# Shaping a nanobody against a RelE/ParE family toxin

## The starting interface

The starting design is a 126-residue nanobody modelled against a bacterial RelE/ParE family toxin from a type II toxin-antitoxin system.

Target: MVAELIIAPEAQQDVDEAYYWYENRRLGLGEEFLGCVDACIQAICRMPELHSKVHEEYRRALVRRFPYAIFYEYTGGKVTVYCIFHASRDPKKWRNRLV

Starting nanobody: EVQLVESGGGLVQAGDSLRLSCTASGRTFLLMNMAWFRQAPGKEREFVSVINLYTGGTDYADSVRGRFSISADSAKNTVYLQMNSLKPEDTAVYYCAVSQIYGGGDSRSPGNYDHWGQGTQVTVSS

Predicted structure:
Amino acid sequence: MVAELIIAPEAQQDVDEAYYWYENRRLGLGEEFLGCVDACIQAICRMPELHSKVHEEYRRALVRRFPYAIFYEYTGGKVTVYCIFHASRDPKKWRNRLV
Amino acid sequence: EVQLVESGGGLVQAGDSLRLSCTASGRTFLLMNMAWFRQAPGKEREFVSVINLYTGGTDYADSVRGRFSISADSAKNTVYLQMNSLKPEDTAVYYCAVSQIYGGGDSRSPGNYDHWGQGTQVTVSS
Repeated sequence: MVAELIIAPEAQQDVDEAYYWYENRRLGLGEEFLGCVDACIQAICRMPELHSKVHEEYRRALVRRFPYAIFYEYTGGKVTVYCIFHASRDPKKWRNRLV
Repeated sequence: EVQLVESGGGLVQAGDSLRLSCTASGRTFLLMNMAWFRQAPGKEREFVSVINLYTGGTDYADSVRGRFSISADSAKNTVYLQMNSLKPEDTAVYYCAVSQIYGGGDSRSPGNYDHWGQGTQVTVSS
């Protein structure tokens, strides 16, 4: 059971940027994206250790229907979401955000 | 846009119970905290209770702890406030509020809530 959920300011910005990008492609698409992100965060909070670690203590969960991943840590009953990145981005970019 | 509609207020006697409901509609994703605040005439809006929609964690103002209980029904996008052992001091307009995901902030602070309902009146007579 997750006792605490923290969304880093940078991850909030990641969501906003992706939202506006999708909304500019088609009205309502950003809304669909947000719904899928929400479902992913809910799944992380339900089973935070289901996703294997991808780098040190960081874990990655894939967002359904959209090519995005949520990078998070689960320690001491706390989930911290650090970034939400397009899955095809250079691994160095998301690793740099996790330091 | 998120719209919040409260219901369940009314006039009751001291010692009675009431259950308030708050239903969210519209853009109901990425809602982190749903909370109840109240405002009595001539007083500032004060925190009553909050539930985190991702973790299920709850918090209560000391003045209501043990008497009020907050719960959520995620299938209905609805949060409930069960108010037992009501006192005249509980008389107020009760407001539902919701925050979306963000980097921290005090869940007891009204300034950290993005959307508010219209309020429902609870009156407890002696």

All structures and binding effects here are computed, not measured. Numbering runs sequentially along each chain, without an antibody scheme.

The nanobody's CDR1 loop lies along a target helix, with Arg27 forming a salt bridge to target Glu31, Phe29 and Leu30 packing around target Leu34 and Asp38, and Met32 reaching across to target Leu5. In CDR2, Tyr54 sits between that helix and a strand, while Thr55 covers target Val2, Ala3 and Glu4. In CDR3, Ile101 meets target Ile7 and Tyr102 meets target Gln12.

## Tyr54 and the surrounding loops

Step 1. What do Y54P in CDR2 and I101T in CDR3 do?

Result: Computed binding goes down sharply, and no reliable pose emerges. Binder Tyr54 normally packs against target Leu5, Ile41 and Gln42 and hydrogen-bonds to Asp38. Proline lacks its reach and hydroxyl, while threonine offers target Ile7 less nonpolar surface.

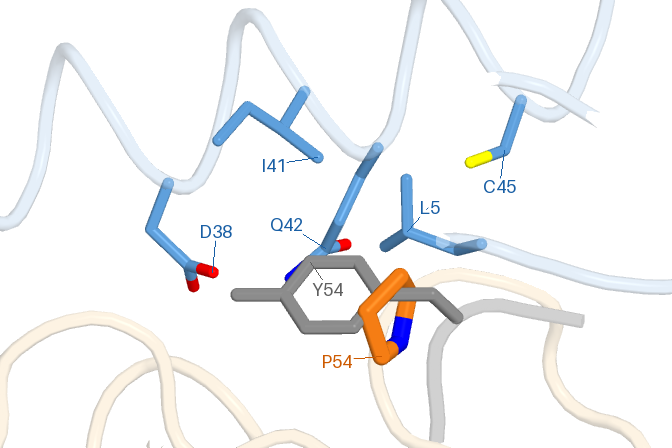
Y54P beside target Leu5, Asp38 and Ile41, with the old side chain gray, the new one orange and target residues blue. Dashes in these pictures mark polar contacts in a single prediction; only those that persist from model to model count as bonds in the text.

Step 2. How does the starting design respond to F29H, Y54D and I101L?

Result: It becomes a much poorer predicted binder, without a settled position. Aspartate may be repelled by target Asp38, and histidine is more polar than the phenylalanine that lay against target Leu34.

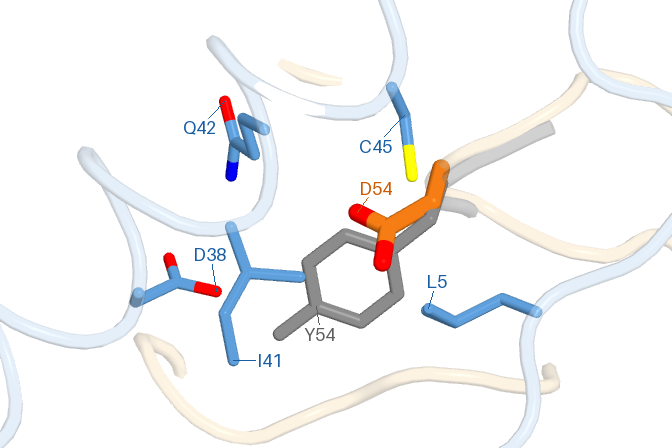
Y54D, overlaid on the earlier pose, near target Asp38 and Gln42.

Step 3. What follows from M32F with Y54S?

Result: The calculation strongly disfavors the pair and cannot place it reliably. Both original residues touch target Leu5. Serine probably leaves a gap, and rigid phenylalanine may not fit where flexible methionine does.

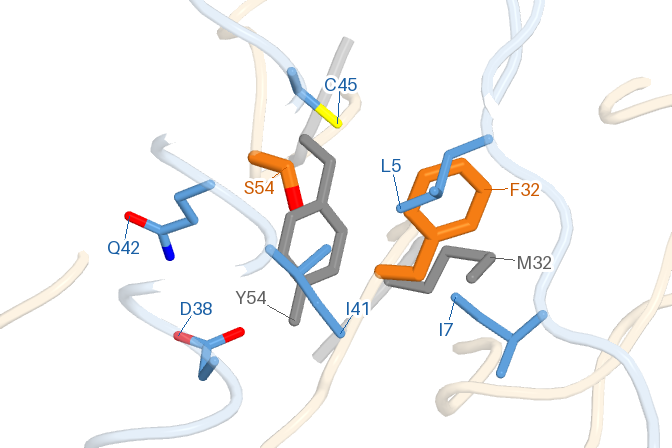
M32F and Y54S around target Leu5, Ile7 and Asp38.

Step 4. How do Y54P and T55A fare together in CDR2?

Result: The modelled interface deteriorates badly, leaving no dependable pose. Besides losing the tyrosine, the binder has less side chain to lay against target Val2, Ala3 and Glu4.

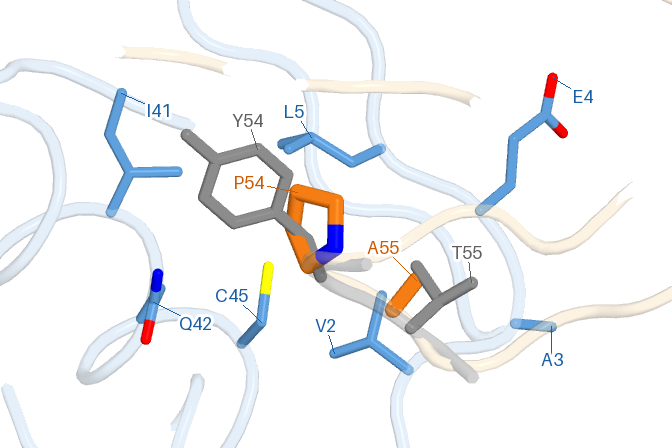
Y54P and T55A near target Val2, Glu4 and Leu5.

## The contacts along the target's first strand

Step 5. What happens when CDR3 takes I101L, Y102E and G103A?

Result: These changes are predicted to impair binding severely, and the pose is uncertain. Glutamate replaces the ring against target Gln12 with a charge, leucine reshapes the contact with target Ile7, and alanine restricts the backbone. Any could contribute.

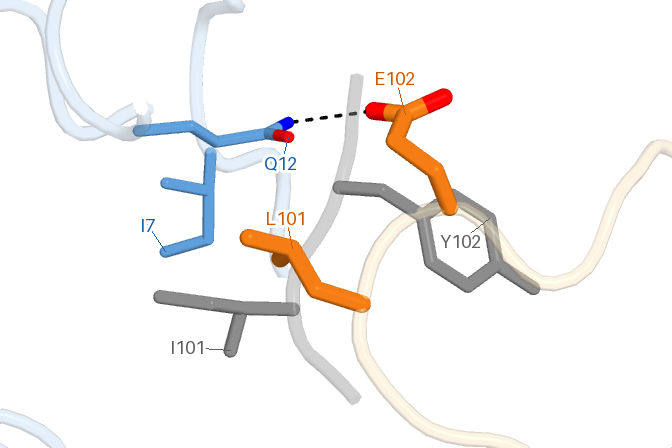
I101L and Y102E beside target Ile7 and Gln12.

Step 6. What about Y54I, I101T and Y102F?

Result: This is a far poorer predicted binder, with no convincing placement. Isoleucine keeps position 54 hydrophobic but cannot hydrogen-bond to target Asp38. The two CDR3 changes obscure its share of the loss.

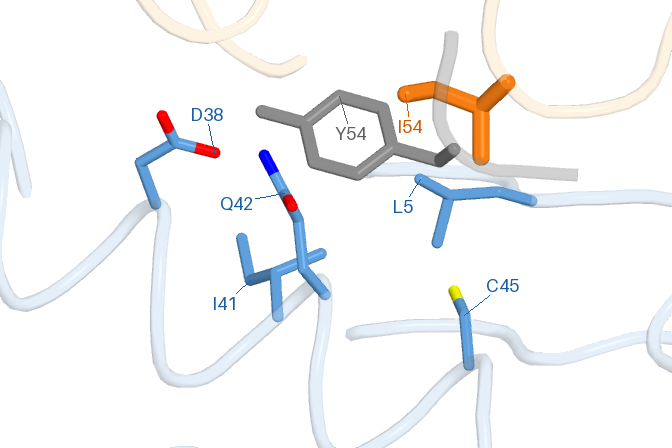
Y54I among target Leu5, Asp38 and Ile41.

Step 7. How does Y54S combine with I101V?

Result: Computed binding falls steeply, and no trustworthy arrangement appears. Both side chains shrink, plausibly loosening the packing on target Leu5 and Ile7. Serine has a hydroxyl but much less reach toward target Asp38.

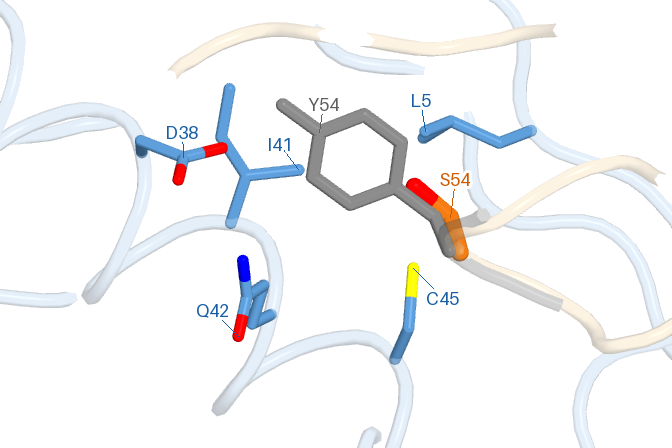
Y54S, overlaid on the earlier pose, near target Leu5 and Asp38.

Step 8. What is the effect of T55W and Y102N?

Result: The pair is heavily disfavored by the calculation, and its position is unresolved even with Tyr54 intact. Tryptophan may crowd the target's N-terminal segment, while asparagine gives up the ring against target Gln12.

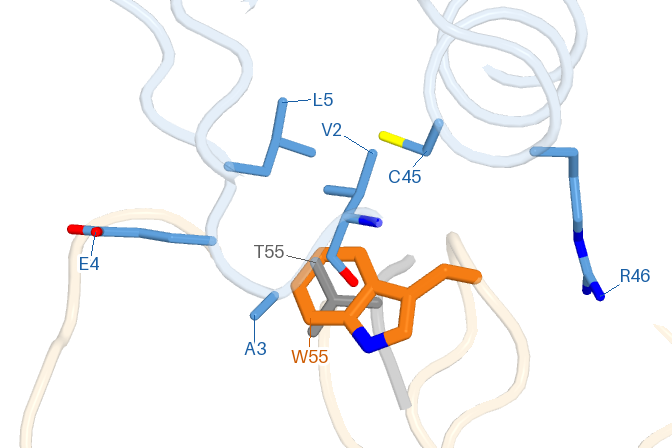
T55W near target Val2, Glu4 and Cys45.

## The helix carrying Glu31 and Asp38

Step 9. What do F29Y and L30V do in CDR1?

Result: The modelled interface deteriorates greatly, with no reliable pose. Binder Leu30 packs against target Leu34, Val37 and Asp38, and its backbone hydrogen-bonds to Asp38. Shorter, beta-branched valine could disturb both roles, though the added hydroxyl at 29 is not tested separately.

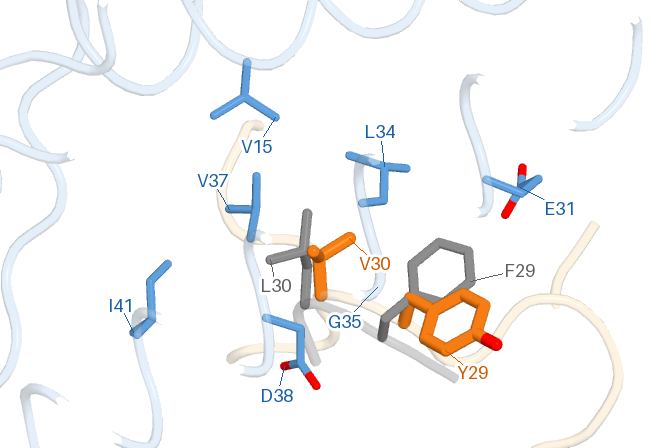
F29Y and L30V along target Glu31, Leu34 and Asp38.

Step 10. And if F29Y comes with G103S and N112G in CDR3?

Result: The variant is a better predicted binder and becomes the best design so far. Binder Tyr29 keeps the packing on target Leu34, Gly35 and Asp38 and adds a hydrogen bond to Glu31. That bond is a plausible cause, although Ser103 and Gly112, with no lasting target contact, could act through loop shape. In hindsight, L30V is the likelier problem in step 9.

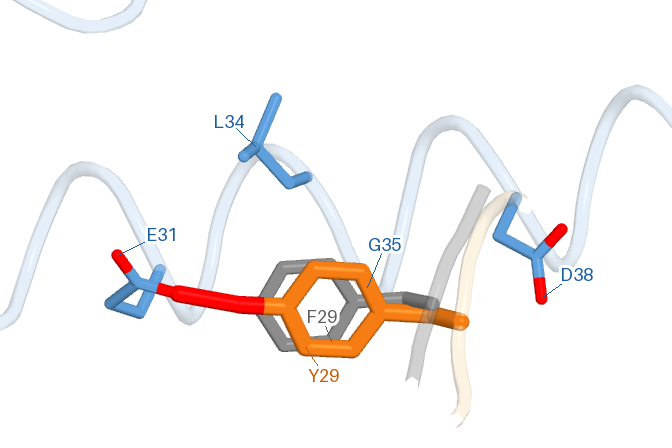
F29Y beside target Glu31, Leu34, Gly35 and Asp38.

Step 11. Building on this design, what do Y29R and T55M bring?

Result: Computed binding goes down. Binder Arg29 gains a salt bridge to target Asp38 but loses the hydrogen bond to Glu31, and Met55 extends to target Cys45. Binder Leu30 meanwhile loses its Leu34 packing and its backbone bond to Asp38. The new contacts apparently do not repay these losses.

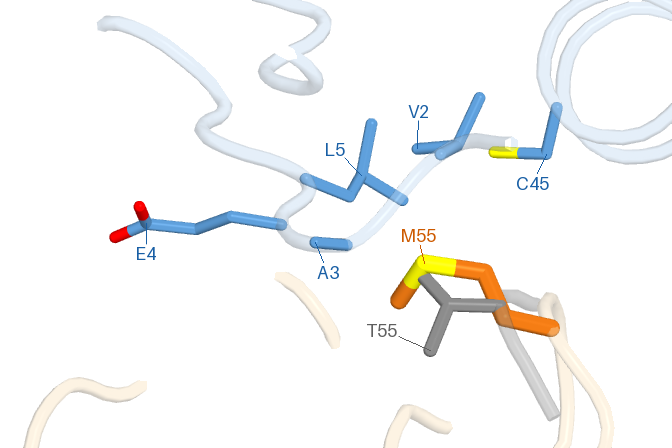
T55M beside target Val2, Ala3, Glu4 and Cys45.

Step 12. How do R27K and Y54Q compare with the best design so far?

Result: They are predicted to impair binding greatly, leaving no credible pose. Lysine keeps the charge that pairs with target Glu31, though with different geometry. Glutamine can hydrogen-bond but lacks the ring that packs on target Leu5 and Ile41.

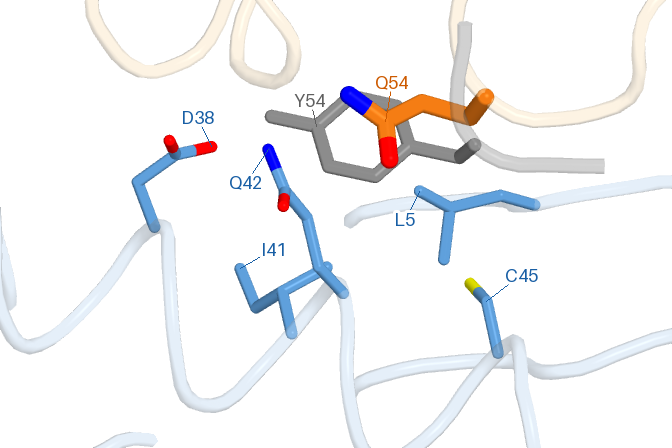
Y54Q near target Leu5, Asp38 and Ile41.

## CDR3 and its neighbors

Step 13. What comes of I101F with Y102Q?

Result: The calculation disfavors them. Binder Phe101 keeps target Ile7 and Ile41 and reaches Gln12 and Val15, but loses Leu5. Binder Gln102 only grazes target Ile7 and Gln12, where tyrosine packed, and binder Leu30 loses target Leu34. A ring at 101 seemingly does not replace one at 102.

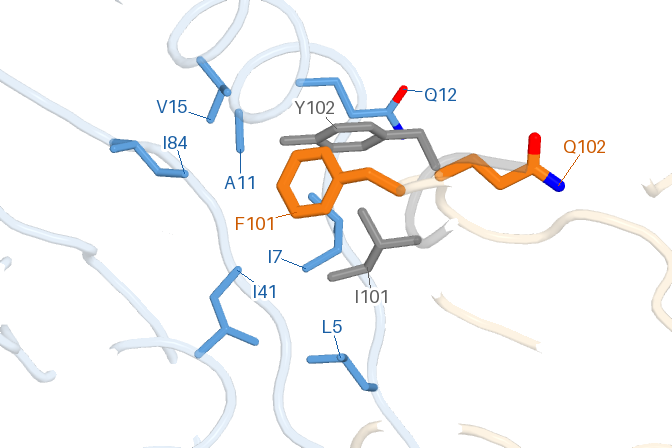
I101F and Y102Q around target Ile7, Gln12 and Val15.

Step 14. What do Y102F and G104R do?

Result: The modelled interface improves, and both changes are carried forward. Binder Phe102 retains target Ile7 and Gln12 and adds Val15, a nonpolar patch that may suit a ring without a hydroxyl. Arg104 only brushes target Ile7, Ala8 and Pro9. Neither change is isolated here.

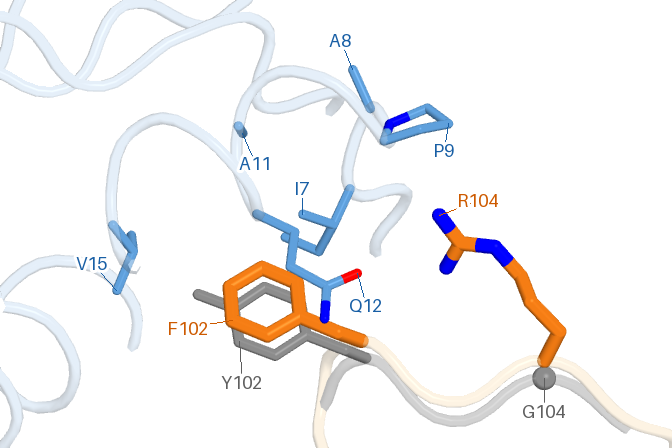
Y102F and G104R near target Ile7, Pro9, Gln12 and Val15.

Step 15. What about R104Q, S107P and G111S?

Result: Computed binding is essentially unchanged, so the step 14 design stays. The light contacts of binder Arg104 vanish, and positions 107 and 111 have no steady contact before or after. This suggests that Phe102 supplies most of the preceding gain.

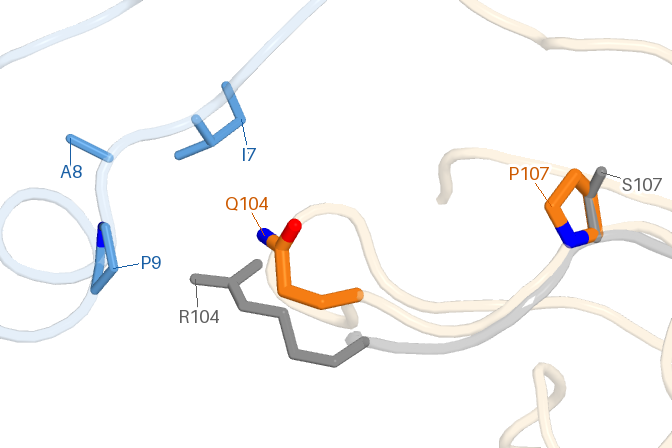
R104Q and S107P with target Ile7, Ala8 and Pro9.

Step 16. How do L30Y in CDR1 and L53Y and Y54R in CDR2 fare?

Result: The variant is a much poorer predicted binder and has no dependable pose. Tyrosine may be too bulky against target Leu34, whereas binder Leu53 had only skimmed target Gln42. Arginine could pair with target Asp38 but probably suits Leu5 and Ile41 poorly.

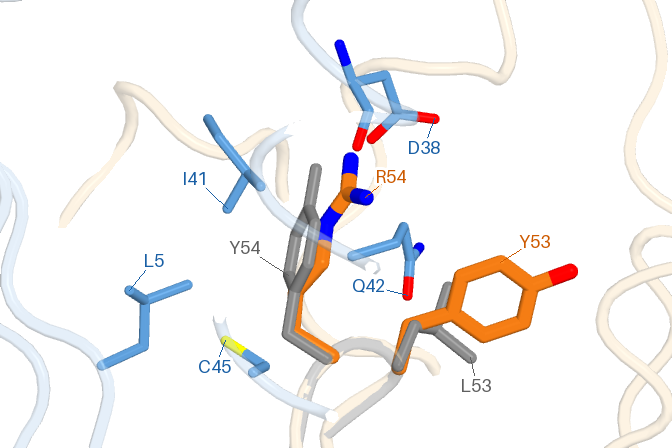
L53Y and Y54R, overlaid on the earlier pose, near target Asp38, Ile41 and Gln42.

## What the target asks of a binder

The best design overall comes from step 14 and carries F29Y, Y102F, G103S, G104R and N112G. It is a far better predicted binder than the start, with a well-defined modelled interface.

Final nanobody: EVQLVESGGGLVQAGDSLRLSCTASGRTYLLMNMAWFRQAPGKEREFVSVINLYTGGTDYADSVRGRFSISADSAKNTVYLQMNSLKPEDTAVYYCAVSQIFSRGDSRSPGGYDHWGQGTQVTVSS

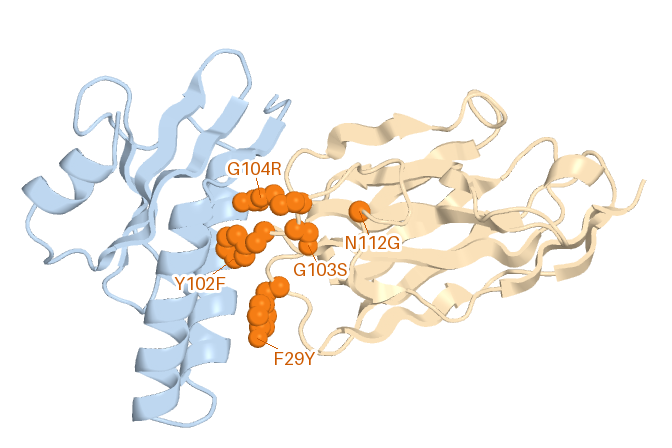
The final complex, with the target pale blue, the binder pale orange and side chains that differ from the start as orange spheres.

Along the target's Glu31 and Asp38 helix, the predictions favor rings that both pack and hydrogen-bond: binder Tyr29 to Glu31 and Tyr54 to Asp38. Arg27 adds a salt bridge, and Leu30 supplies packing and a backbone bond. Every variant replacing Tyr54 is strongly disfavored, although each has other changes and none tries another aromatic there.

Across the target's first strand and its surroundings, the predictions favor keeping binder Met32 on Leu5, compact Thr55 at the N-terminus and Ile101 on Ile7 and Ile41, with a nonpolar ring at 102 against Ile7, Gln12 and Val15. Positions 104, 107 and 111 appear tolerant.

The calculations argue against non-aromatic residues at 54 or 102, against resizing Leu30 or Thr55, and against gaining new contacts at the cost of Leu30's hold on the helix. Because changes come in groups, these preferences remain inferences.